The starting design is an antibody Fv directed at a Ner winged helix-turn-helix DNA-binding domain-containing protein. All structures and binding effects described here come from computation, not experiment. Residues are numbered sequentially along each chain, without an antibody numbering scheme.

Target sequence: MDRANCPGWTVTEIKAALESEGWSCRQLSFSRGYASNAVQTALHRPYPLVEKIIAEVIGVSAFEIWPERYGKDGKPNRKAGRRSNKRSV

Starting design: VH: QVQLQQSGGGLVQPGGSMKIFCAASGFEFDLSDFDWVRQSPEKGLEWVAEINPEVLNYETYYAESVKGRFTITRDDSKSRMSLQMNSLRAEDTGIYYCSGEDFARRYWGQGTTVTVSS VL: DIQLTQTPLSLPVSLGDQASISCRSSQSLVLGDGENLLHWYLQKPGQSPKLLIYKASNLASGVPDRFSGSGSGTDFTLKISSVEAEDLGVYFCSQEIKRLTFGGGTKLEIK

Predicted starting complex, target first:
């Protein structure tokens, strides 16, 4: 199966999928211990840990959502700008 | 260490204008949202405005009480945000705090007093 | 917007007393994972607000265990088991599930 040129999901599609699962971007960010804009930031910039959270909620792989952000081995091909922080303290 | 250092403020007549500033250090500034929150005896703590980072198109949000009169901006190269306050009213008097999130924790500046009085 | 109503507005105490402060929200603050996105701040005179309790019941770093938070949905409580002089000031609840809003504050002061 060749998916090398699949375009992935648009921001609009991702938000709609999250909303259908009962999540706003802000609420999902807080639920997982991130800053309020973390999920929304991941829609526009590589953020592998948050991408995994979004993919888990939607029920598809992060590679399917953002094929350009992952290598052929399915691993992220760039580190995120923010480190993981699952609690405020 | 995350810090927010404020400057500006002071006395201004009703109808006047003032700009206040907030310098950030220790943030991933180019990825952070920033807010202004004001405090008065009459209303306590009141959210005023928010600005998103560049990745979110610098979107801005305002409390209804200040919309059209206040403008929040940021200068990422200086790690600084500011609030331009026009058409000031007596009810705008208060202590203005800048606030930002870093790793799901909200930090606060030291506050700057704005007094709108004849 | 979500309104937060605190009671009492003023709470006079003697040192060593137990103190209890209530915060009621106009809307549920429950997240999809069952946690409550309600925070408590203490503002000491001349200072900015400082986080005491996050997500209703979790103590922020460096906060003594005489502080505790409880509640869920729309009703929340902050308790101080034995008030010390450094605890005096104004306590605020806040929420961020939507646009940031605050309770009206509760002044903890010596009788």
């Amino acid at each position: 199966m060749d998916r090398a040129n699949c375009p992935g999901w648009t921001v609009t599609e991702i938000k709609a999928a999250l909303e259908s699962e009962g999540w706003s971007c802000r609420q999902l960010s807080f639920s997982r211990g991130y800053a309020s804009n973390a999920v929304q930031t991941a829609l526009h910039r590589p953020y592998p840990l948050v991408e995994k959270i979004i993919a888990e909620v939607i029920g598809v792989s992060a590679f399917e959502i953002w094929p350009e952000r992952y290598g052929k081995d399915g691993k992220p091909n760039r580190k995120a700008g923010r480190r993981s922080n699952k609690r405020s303290v | 260490q995350v810090q927010l250092q404020q400057s500006g403020g002071g006395l201004v007549q009703p109808g006047g204008s003032m700009k206040i500033f907030c310098a950030a250090s220790g943030f991933e500034f180019d990825l952070s949202d920033f807010d202004w929150v004001r405090q008065s005896p009459e209303k306590g703590l009141e959210w005023v405005a928010e600005i998103n980072p560049e990745v979110l198109n610098y979107e801005t949000y305002y409390a209804e009480s200040v919309k059209g009169r206040f403008t929040i901006t940021r200068d990422d190269s200086k790690s600084r945000m500011s609030l331009q306050m026009n058409s000031l009213r007596a009810e705008d008097t208060g202590i203005y705090y800048c606030s930002g999130e870093d790793f799901a924790r909200r930090y606060w500046g030291q506050g700057t007093t704005v007094t709108v009085s004849s | 917007d979500i309104q937060l109503t605190q009671t009492p507005l003023s709470l006079p105490v003697s040192l060593g007393d137990q103190a209890s402060i209530s915060c009621r929200s106009s809307q549920s603050l429950v997240l999809g994972d069952g946690e409550n996105l309600l925070h408590w701040y203490l503002q000491k005179p001349g200072q900015s607000p400082k986080l005491l309790i996050y997500k209703a019941s979790n103590l922020a770093s460096g906060v003594p265990d005489r502080f505790s938070g409880s509640g869920s949905g729309t009703d929340f409580t902050l308790k101080i088991s034995s008030v010390e002089a450094e605890d005096l000031g104004v306590y605020f609840c806040s929420q961020e599930i939507k646009r940031l809003t605050f309770g009206g504050g509760t002044k903890l002061e010596i009788k």

The light chain lies along the target helix that carries Arg26, Gln27, Phe30 and Ser31, with light Glu96 forming a salt bridge to Arg26. The heavy chain covers the target from Gly33 to Arg45 and reaches its basic C-terminal tail at Arg82, Arg83 and Asn85. Each substitution is made in, and compared with, the best design so far, called the working design.

In the prediction, light Gly32Ser renders the binder about as sticky toward the target as before. The glycine, in CDR-L1, only grazes target Trp23, whereas serine rests against that residue and hydrogen-bonds to the backbone of target Gly22. The added contacts bring no clear benefit, perhaps because the hydroxyl must give up water to make them. The starting design remains the working design.

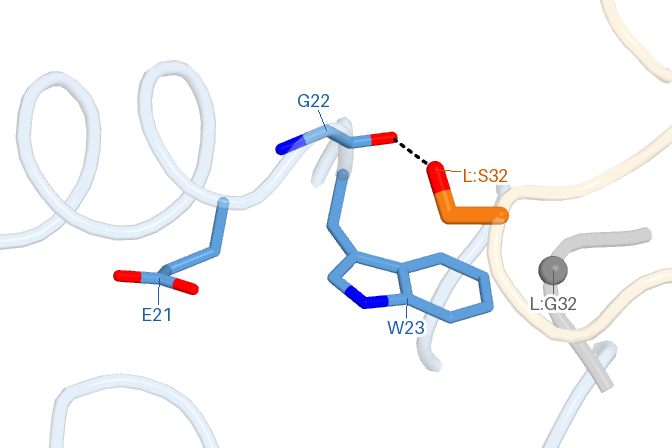
Light Gly32Ser beside target Gly22 and Trp23, with the old side chain in gray, the new one in orange and target residues in blue. Only one of the repeated predictions is pictured each time, with dashes for its possible hydrogen bonds; some don't hold up in repeat predictions, and the text doesn't count them.

The bottom line on heavy Glu101Ala is poorer predicted binding. This CDR-H3 glutamate hydrogen-bonds to both the backbone and the side chain of target Ser36. A methyl group can make neither bond, and the alanine design cannot be placed reliably on the target. The carboxylate probably helps to anchor the loop, and Glu101 stays.

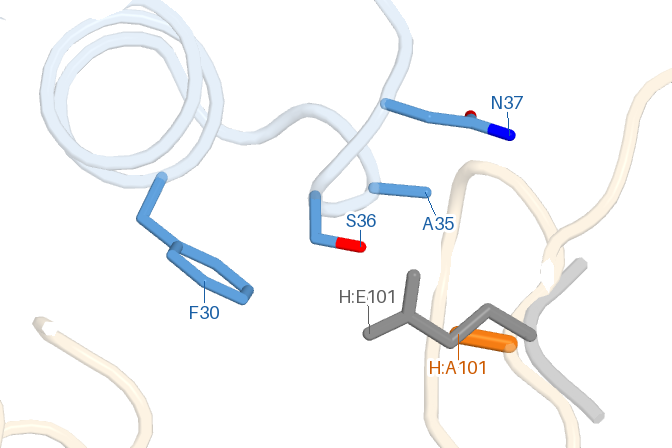
Heavy Glu101Ala with target Phe30, Ala35, Ser36 and Asn37.

Once heavy Glu28Tyr is introduced, the modelled interaction between binder and target strengthens. The CDR-H1 glutamate forms a salt bridge with target Arg82, while tyrosine lies against Asn85, Lys86 and Arg87, further along the tail. The pose shifts, and the backbones of heavy Ala24 and Gly26 gain hydrogen bonds to target Ser88. Lysine and arginine have long hydrocarbon stems that suit an aromatic ring, which may explain why a neutral residue outperforms an acid beside this basic segment. The working design now carries Tyr28.

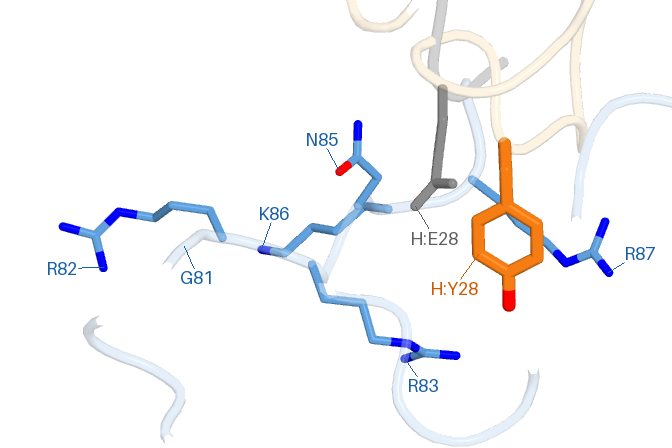
Heavy Glu28Tyr with target Arg82, Asn85, Lys86 and Arg87.

As modelled, light Lys55Leu renders the binder far less sticky toward the target. This CDR-L2 lysine hydrogen-bonds to the backbone of target Phe30 in the starting design, but only brushes Phe30 and Ser31 in the working design. With leucine, no dependable binding arrangement emerges. Such faint contacts do not explain so large a loss, although an amine is well suited to the exposed carbonyls at the end of a helix. Lys55 is retained.

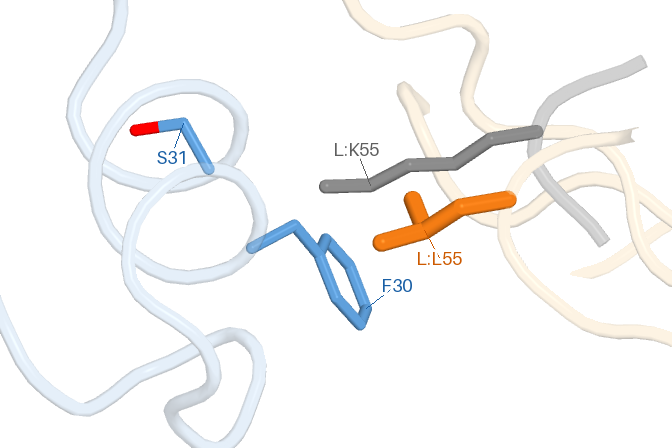
Light Lys55Leu with target Phe30 and Ser31.

For heavy Leu56Phe, the computed result is much poorer binding. The leucine, in CDR-H2, sits against target Asn37 and Gln40, and the phenylalanine design has no well-defined position on the target. Both residues are hydrophobic, so shape is the likelier cause: a larger, rigid ring may not fit against this helix. The substitution is dropped.

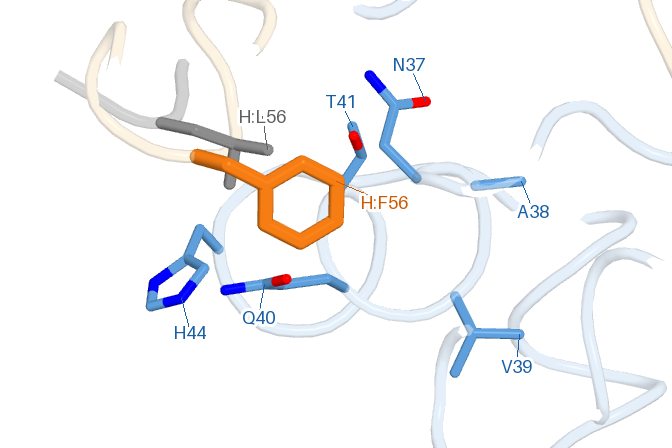
Heavy Leu56Phe, laid onto the earlier design's pose, with target Asn37, Gln40, Thr41 and His44.

With light Ile97Tyr in place, the predicted interaction strengthens. At this CDR-L3 position both residues lean on target Gln27, and elsewhere heavy Asp33 gains a hydrogen bond to target Ser36. A flat ring may cover the glutamine better than a branched side chain does, though the local contacts do not establish this. Tyr97 is carried forward.

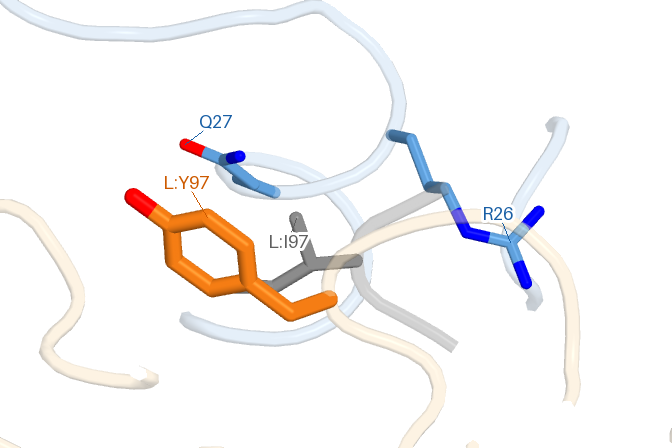
Light Ile97Tyr with target Arg26 and Gln27.

In the model, heavy Tyr28Asp makes the binder less sticky toward the target. Tyrosine at this stage contacts target Arg82, Asn85, Lys86 and Arg87, whereas aspartate merely skims Gly81, Arg82 and Arg83. Heavy Ala24 and Gly26 lose backbone hydrogen bonds to the tail, and new packing of heavy Phe103 against target Asn85 to Arg87 does not compensate. The position appears to need a broad surface more than a negative charge, and Tyr28 stays.

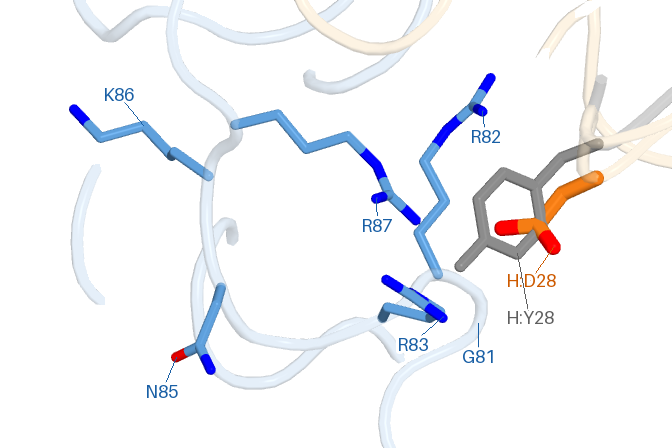
Heavy Tyr28Asp with target Gly81 to Arg83 and Asn85 to Arg87.

The net effect of light Gly32Pro is improved predicted binding. Where glycine hardly reaches target Trp23, proline nestles against both Gly22 and Trp23. Light Leu37 also comes into contact with target Gln27, while heavy Asp33 loses its hydrogen bond to target Ser36. Serine reaches the same two target residues without benefit, so the gain may come from proline's nonpolar ring or from its stiffening of CDR-L1. Pro32 joins the working design.

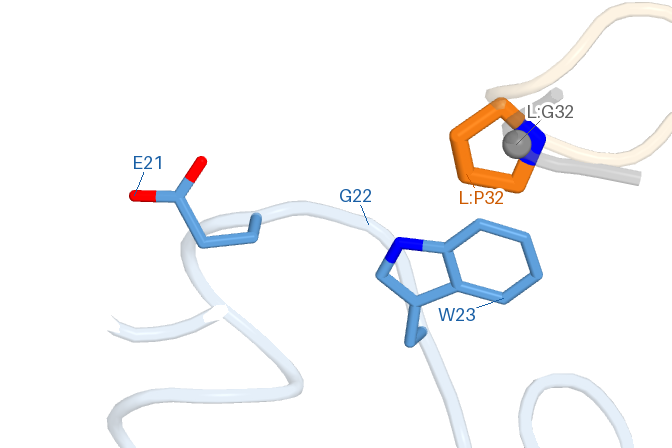
Light Gly32Pro with target Glu21, Gly22 and Trp23.

Once heavy Phe103Val is introduced, the computed interaction weakens sharply. In the working design, this CDR-H3 residue makes a main-chain hydrogen bond with the backbone of target Ala35. Valine loses it and has only a glancing contact with target Arg87. Heavy Ala104 also loses its hydrogen bond and packing with target Gly33, and light Lys98 its backbone bond to target Arg26. Branching at the beta carbon restricts the main chain and may pull the loop out of register. Phe103 is kept.

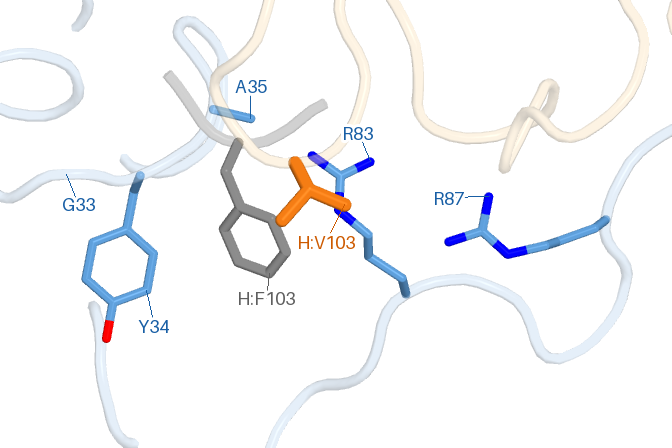
Heavy Phe103Val with target Gly33, Tyr34, Ala35 and Arg87.

As computed, heavy Asp33Pro leaves the binder's stickiness toward the target about the same. The CDR-H1 aspartate both hydrogen-bonds to target Asn37 and rests against it. Proline keeps only the packing, and heavy Leu31 loses contact with target Arg83. Either the hydrogen bond contributes little or proline's rigidity offsets its loss. The working design retains Asp33.

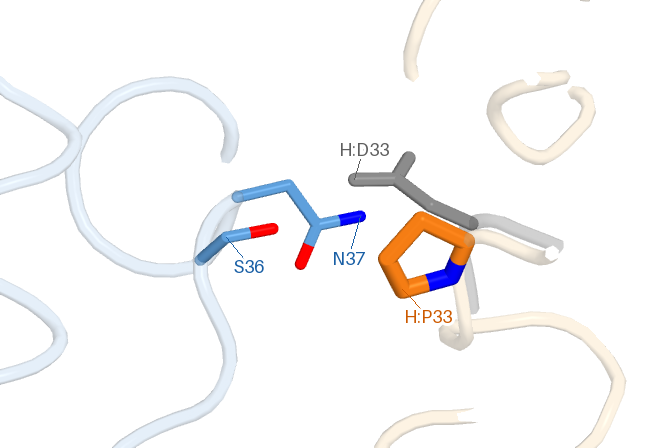
Heavy Asp33Pro with target Ser36 and Asn37.

The bottom line on heavy Phe103Lys is that predicted binding is essentially unaffected. Lysine preserves the main-chain bond with target Ala35, although it brings a positive charge near target Arg87. Heavy Ala104 loses its hydrogen bond with target Gly33, and heavy Leu31 trades contact with target Arg83 for Asn85. The aromatic ring thus seems dispensable as long as the backbone still pairs with Ala35. With no clear gain, the substitution is not adopted.

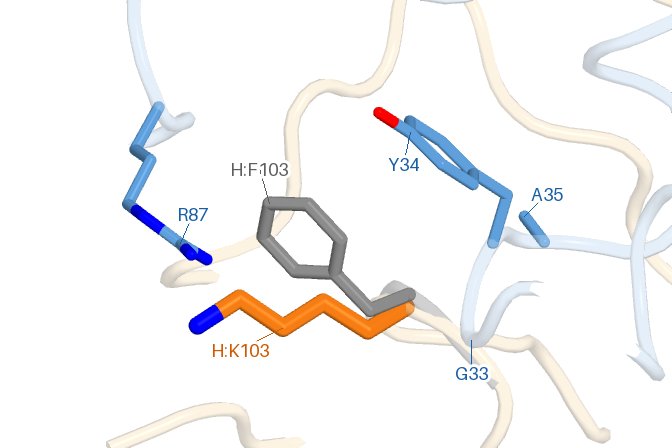
Heavy Phe103Lys with target Gly33, Tyr34, Ala35 and Arg87.

When heavy Phe103Ile is introduced, the modelled interaction weakens greatly. Like valine, isoleucine gives up the bond with target Ala35 and scarcely reaches Arg87. The backbone bonds from heavy Ala104 to target Gly33 and from light Lys98 to target Arg26 disappear again. Two beta-branched residues now fare badly where unbranched lysine is tolerated, which suggests that backbone geometry matters more here than hydrophobicity. The working design is unchanged.

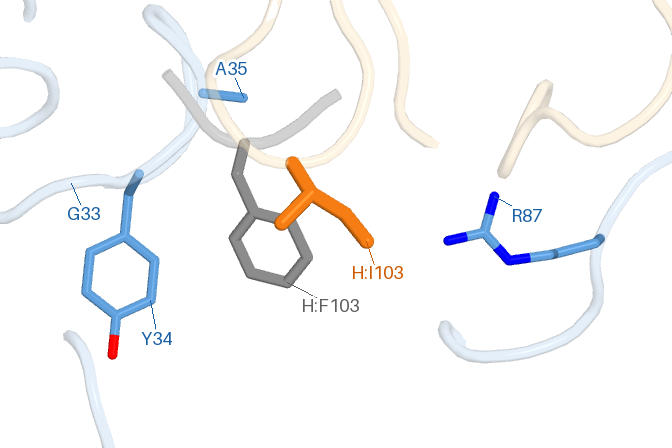
Heavy Phe103Ile with target Gly33, Tyr34, Ala35 and Arg87.

In the prediction, light Tyr97Trp renders the binder less sticky toward the target. Tyrosine lies against target Gln27 and, in the current working design, also hydrogen-bonds to it through the main chain. Tryptophan keeps the packing but not the bond, and heavy Leu31 loses contact with target Arg83. The bulkier indole may displace the CDR-L3 backbone. Tyr97 stays.

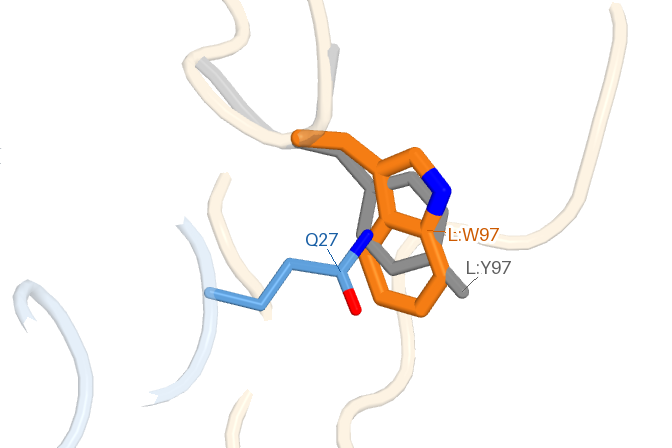
Light Tyr97Trp with target Gln27.

For light Tyr97His, the upshot is little change in computed binding. Histidine retains both the packing and the backbone bond with target Gln27 and adds a side-chain hydrogen bond to it, without evident advantage. Heavy Leu31 again loses target Arg83, so that loss alone is unlikely to account for the tryptophan result. A single ring seems to fit this position, and the working design keeps tyrosine.

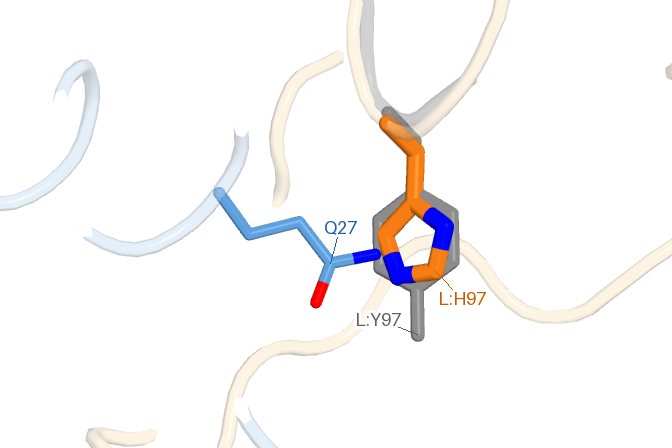
Light Tyr97His with target Gln27.

Once heavy Phe103Glu is introduced, the predicted interaction weakens. Glutamate forms a salt bridge with target Arg87 but loses the main-chain bond with Ala35. Heavy Ala104 gains contact with target Tyr34 and loses its hydrogen bond with Gly33. The salt bridge may soften the penalty, which is smaller than for valine or isoleucine, yet every substitution here that breaks the Ala35 bond is unfavorable. Phe103 remains.

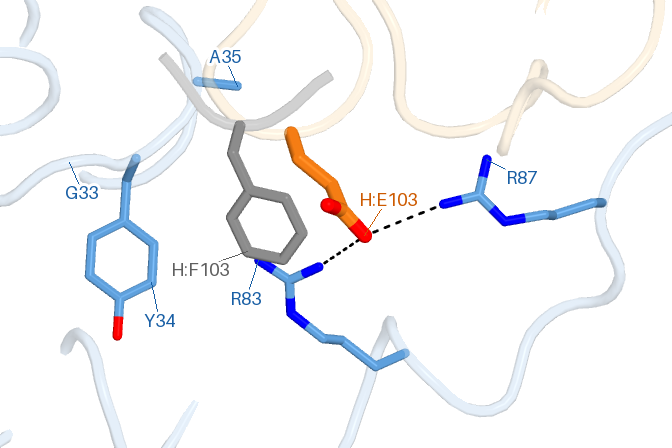
Heavy Phe103Glu with target Gly33, Tyr34, Ala35 and Arg87.

As modelled, heavy Leu31Asp renders the binder stickier toward the target. The CDR-H1 leucine contacts target Arg83 and makes a backbone hydrogen bond to Asn37. Aspartate keeps that bond, lies against target Arg82 and forms a salt bridge with Arg45. Elsewhere, heavy Glu54 pairs with target Arg83 and heavy Asp33 regains its bond to target Ser36, while heavy Leu56 loses contact with target Asn37. A carboxylate plausibly suits this cluster of arginines better than a hydrocarbon does. Asp31 enters the working design.

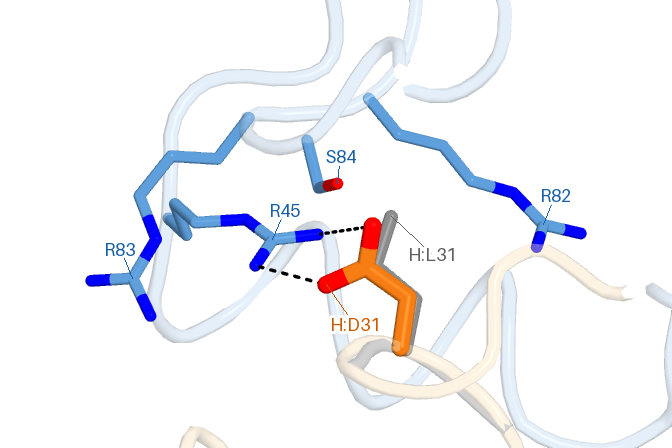
Heavy Leu31Asp with target Arg45, Arg82 and Arg83.

The net result of heavy Gly26Ser is much poorer predicted binding. This CDR-H1 glycine uses its backbone to hydrogen-bond with target Arg87 and Ser88. Serine holds no consistent contact with the target, and heavy Ala104 also loses its bond with target Gly33. Glycine may permit a close approach, or a backbone conformation, that even a small side chain disfavors. Gly26 is retained.

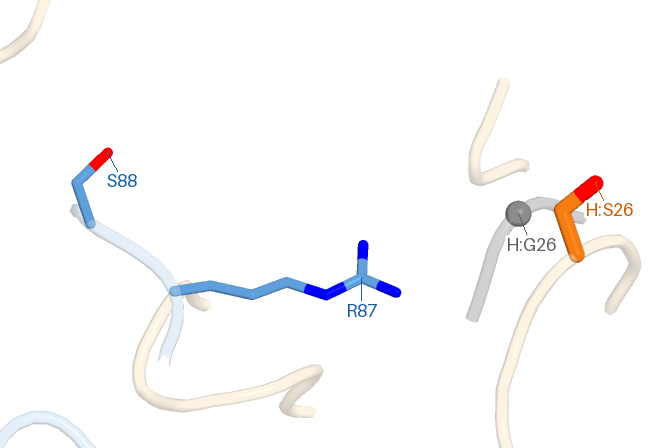
Heavy Gly26Ser with target Arg87 and Ser88.

With light Lys55Phe in place, the computed interaction weakens severely. In the working design, the lysine now donates hydrogen bonds to the backbones of target Phe30 and Ser31. Phenylalanine cannot do so, and the model finds no convincing placement for this design. Together with the leucine result, this suggests that the end of the helix needs a charged or hydrogen-bonding partner. The substitution is discarded.

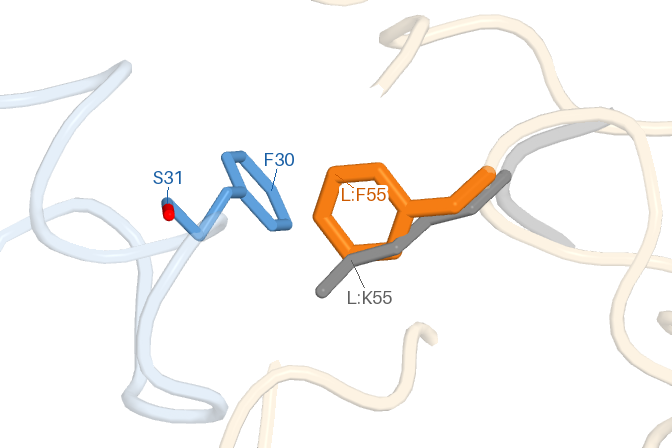
Light Lys55Phe with target Phe30 and Ser31.

The best design overall combines heavy Glu28Tyr/Leu31Asp with light Gly32Pro/Ile97Tyr. It is predicted to bind far better than the starting design, and its interface is modelled with confidence.

Final design: VH: QVQLQQSGGGLVQPGGSMKIFCAASGFYFDDSDFDWVRQSPEKGLEWVAEINPEVLNYETYYAESVKGRFTITRDDSKSRMSLQMNSLRAEDTGIYYCSGEDFARRYWGQGTTVTVSS VL: DIQLTQTPLSLPVSLGDQASISCRSSQSLVLPDGENLLHWYLQKPGQSPKLLIYKASNLASGVPDRFSGSGSGTDFTLKISSVEAEDLGVYFCSQEYKRLTFGGGTKLEIK

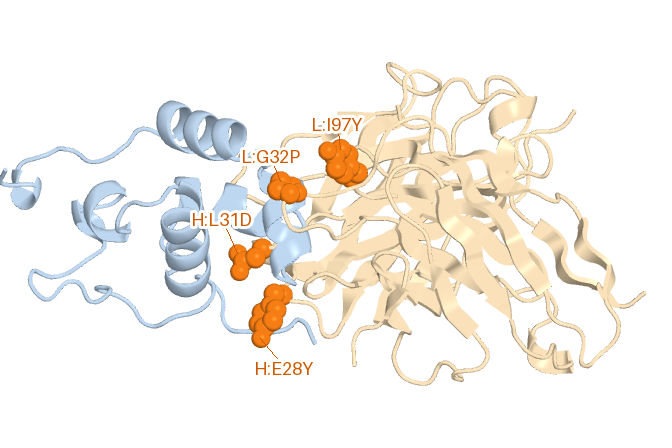
The whole final complex, with the target in pale blue, the binder in pale orange and the side chains that differ from the start as orange spheres.

The predictions favor a binder that holds both the target's helical region and its basic tail. Along the tail, they favor tyrosine over an acid at heavy 28, and glycine at heavy 26 for backbone bonding to target Arg87 and Ser88. Acidic side chains are preferred at heavy 31, facing target Arg45, and at heavy 101, facing target Ser36. Heavy 103 needs a residue that preserves main-chain pairing with target Ala35, as phenylalanine and lysine do. Leucine suits heavy 56, and heavy 33 accepts aspartate or proline. On the light chain, the preferences are proline at 32 against target Gly22 and Trp23, lysine at 55 for the backbone of target Phe30 and Ser31, and tyrosine or histidine at 97 against target Gln27.

The predictions disfavor hydrophobic replacements for light Lys55, beta-branched residues or glutamate at heavy 103, and added bulk in the form of serine at heavy 26, phenylalanine at heavy 56 or tryptophan at light 97. Although the target is rich in arginine, an added acid is favored only where the existing backbone hydrogen bonds survive.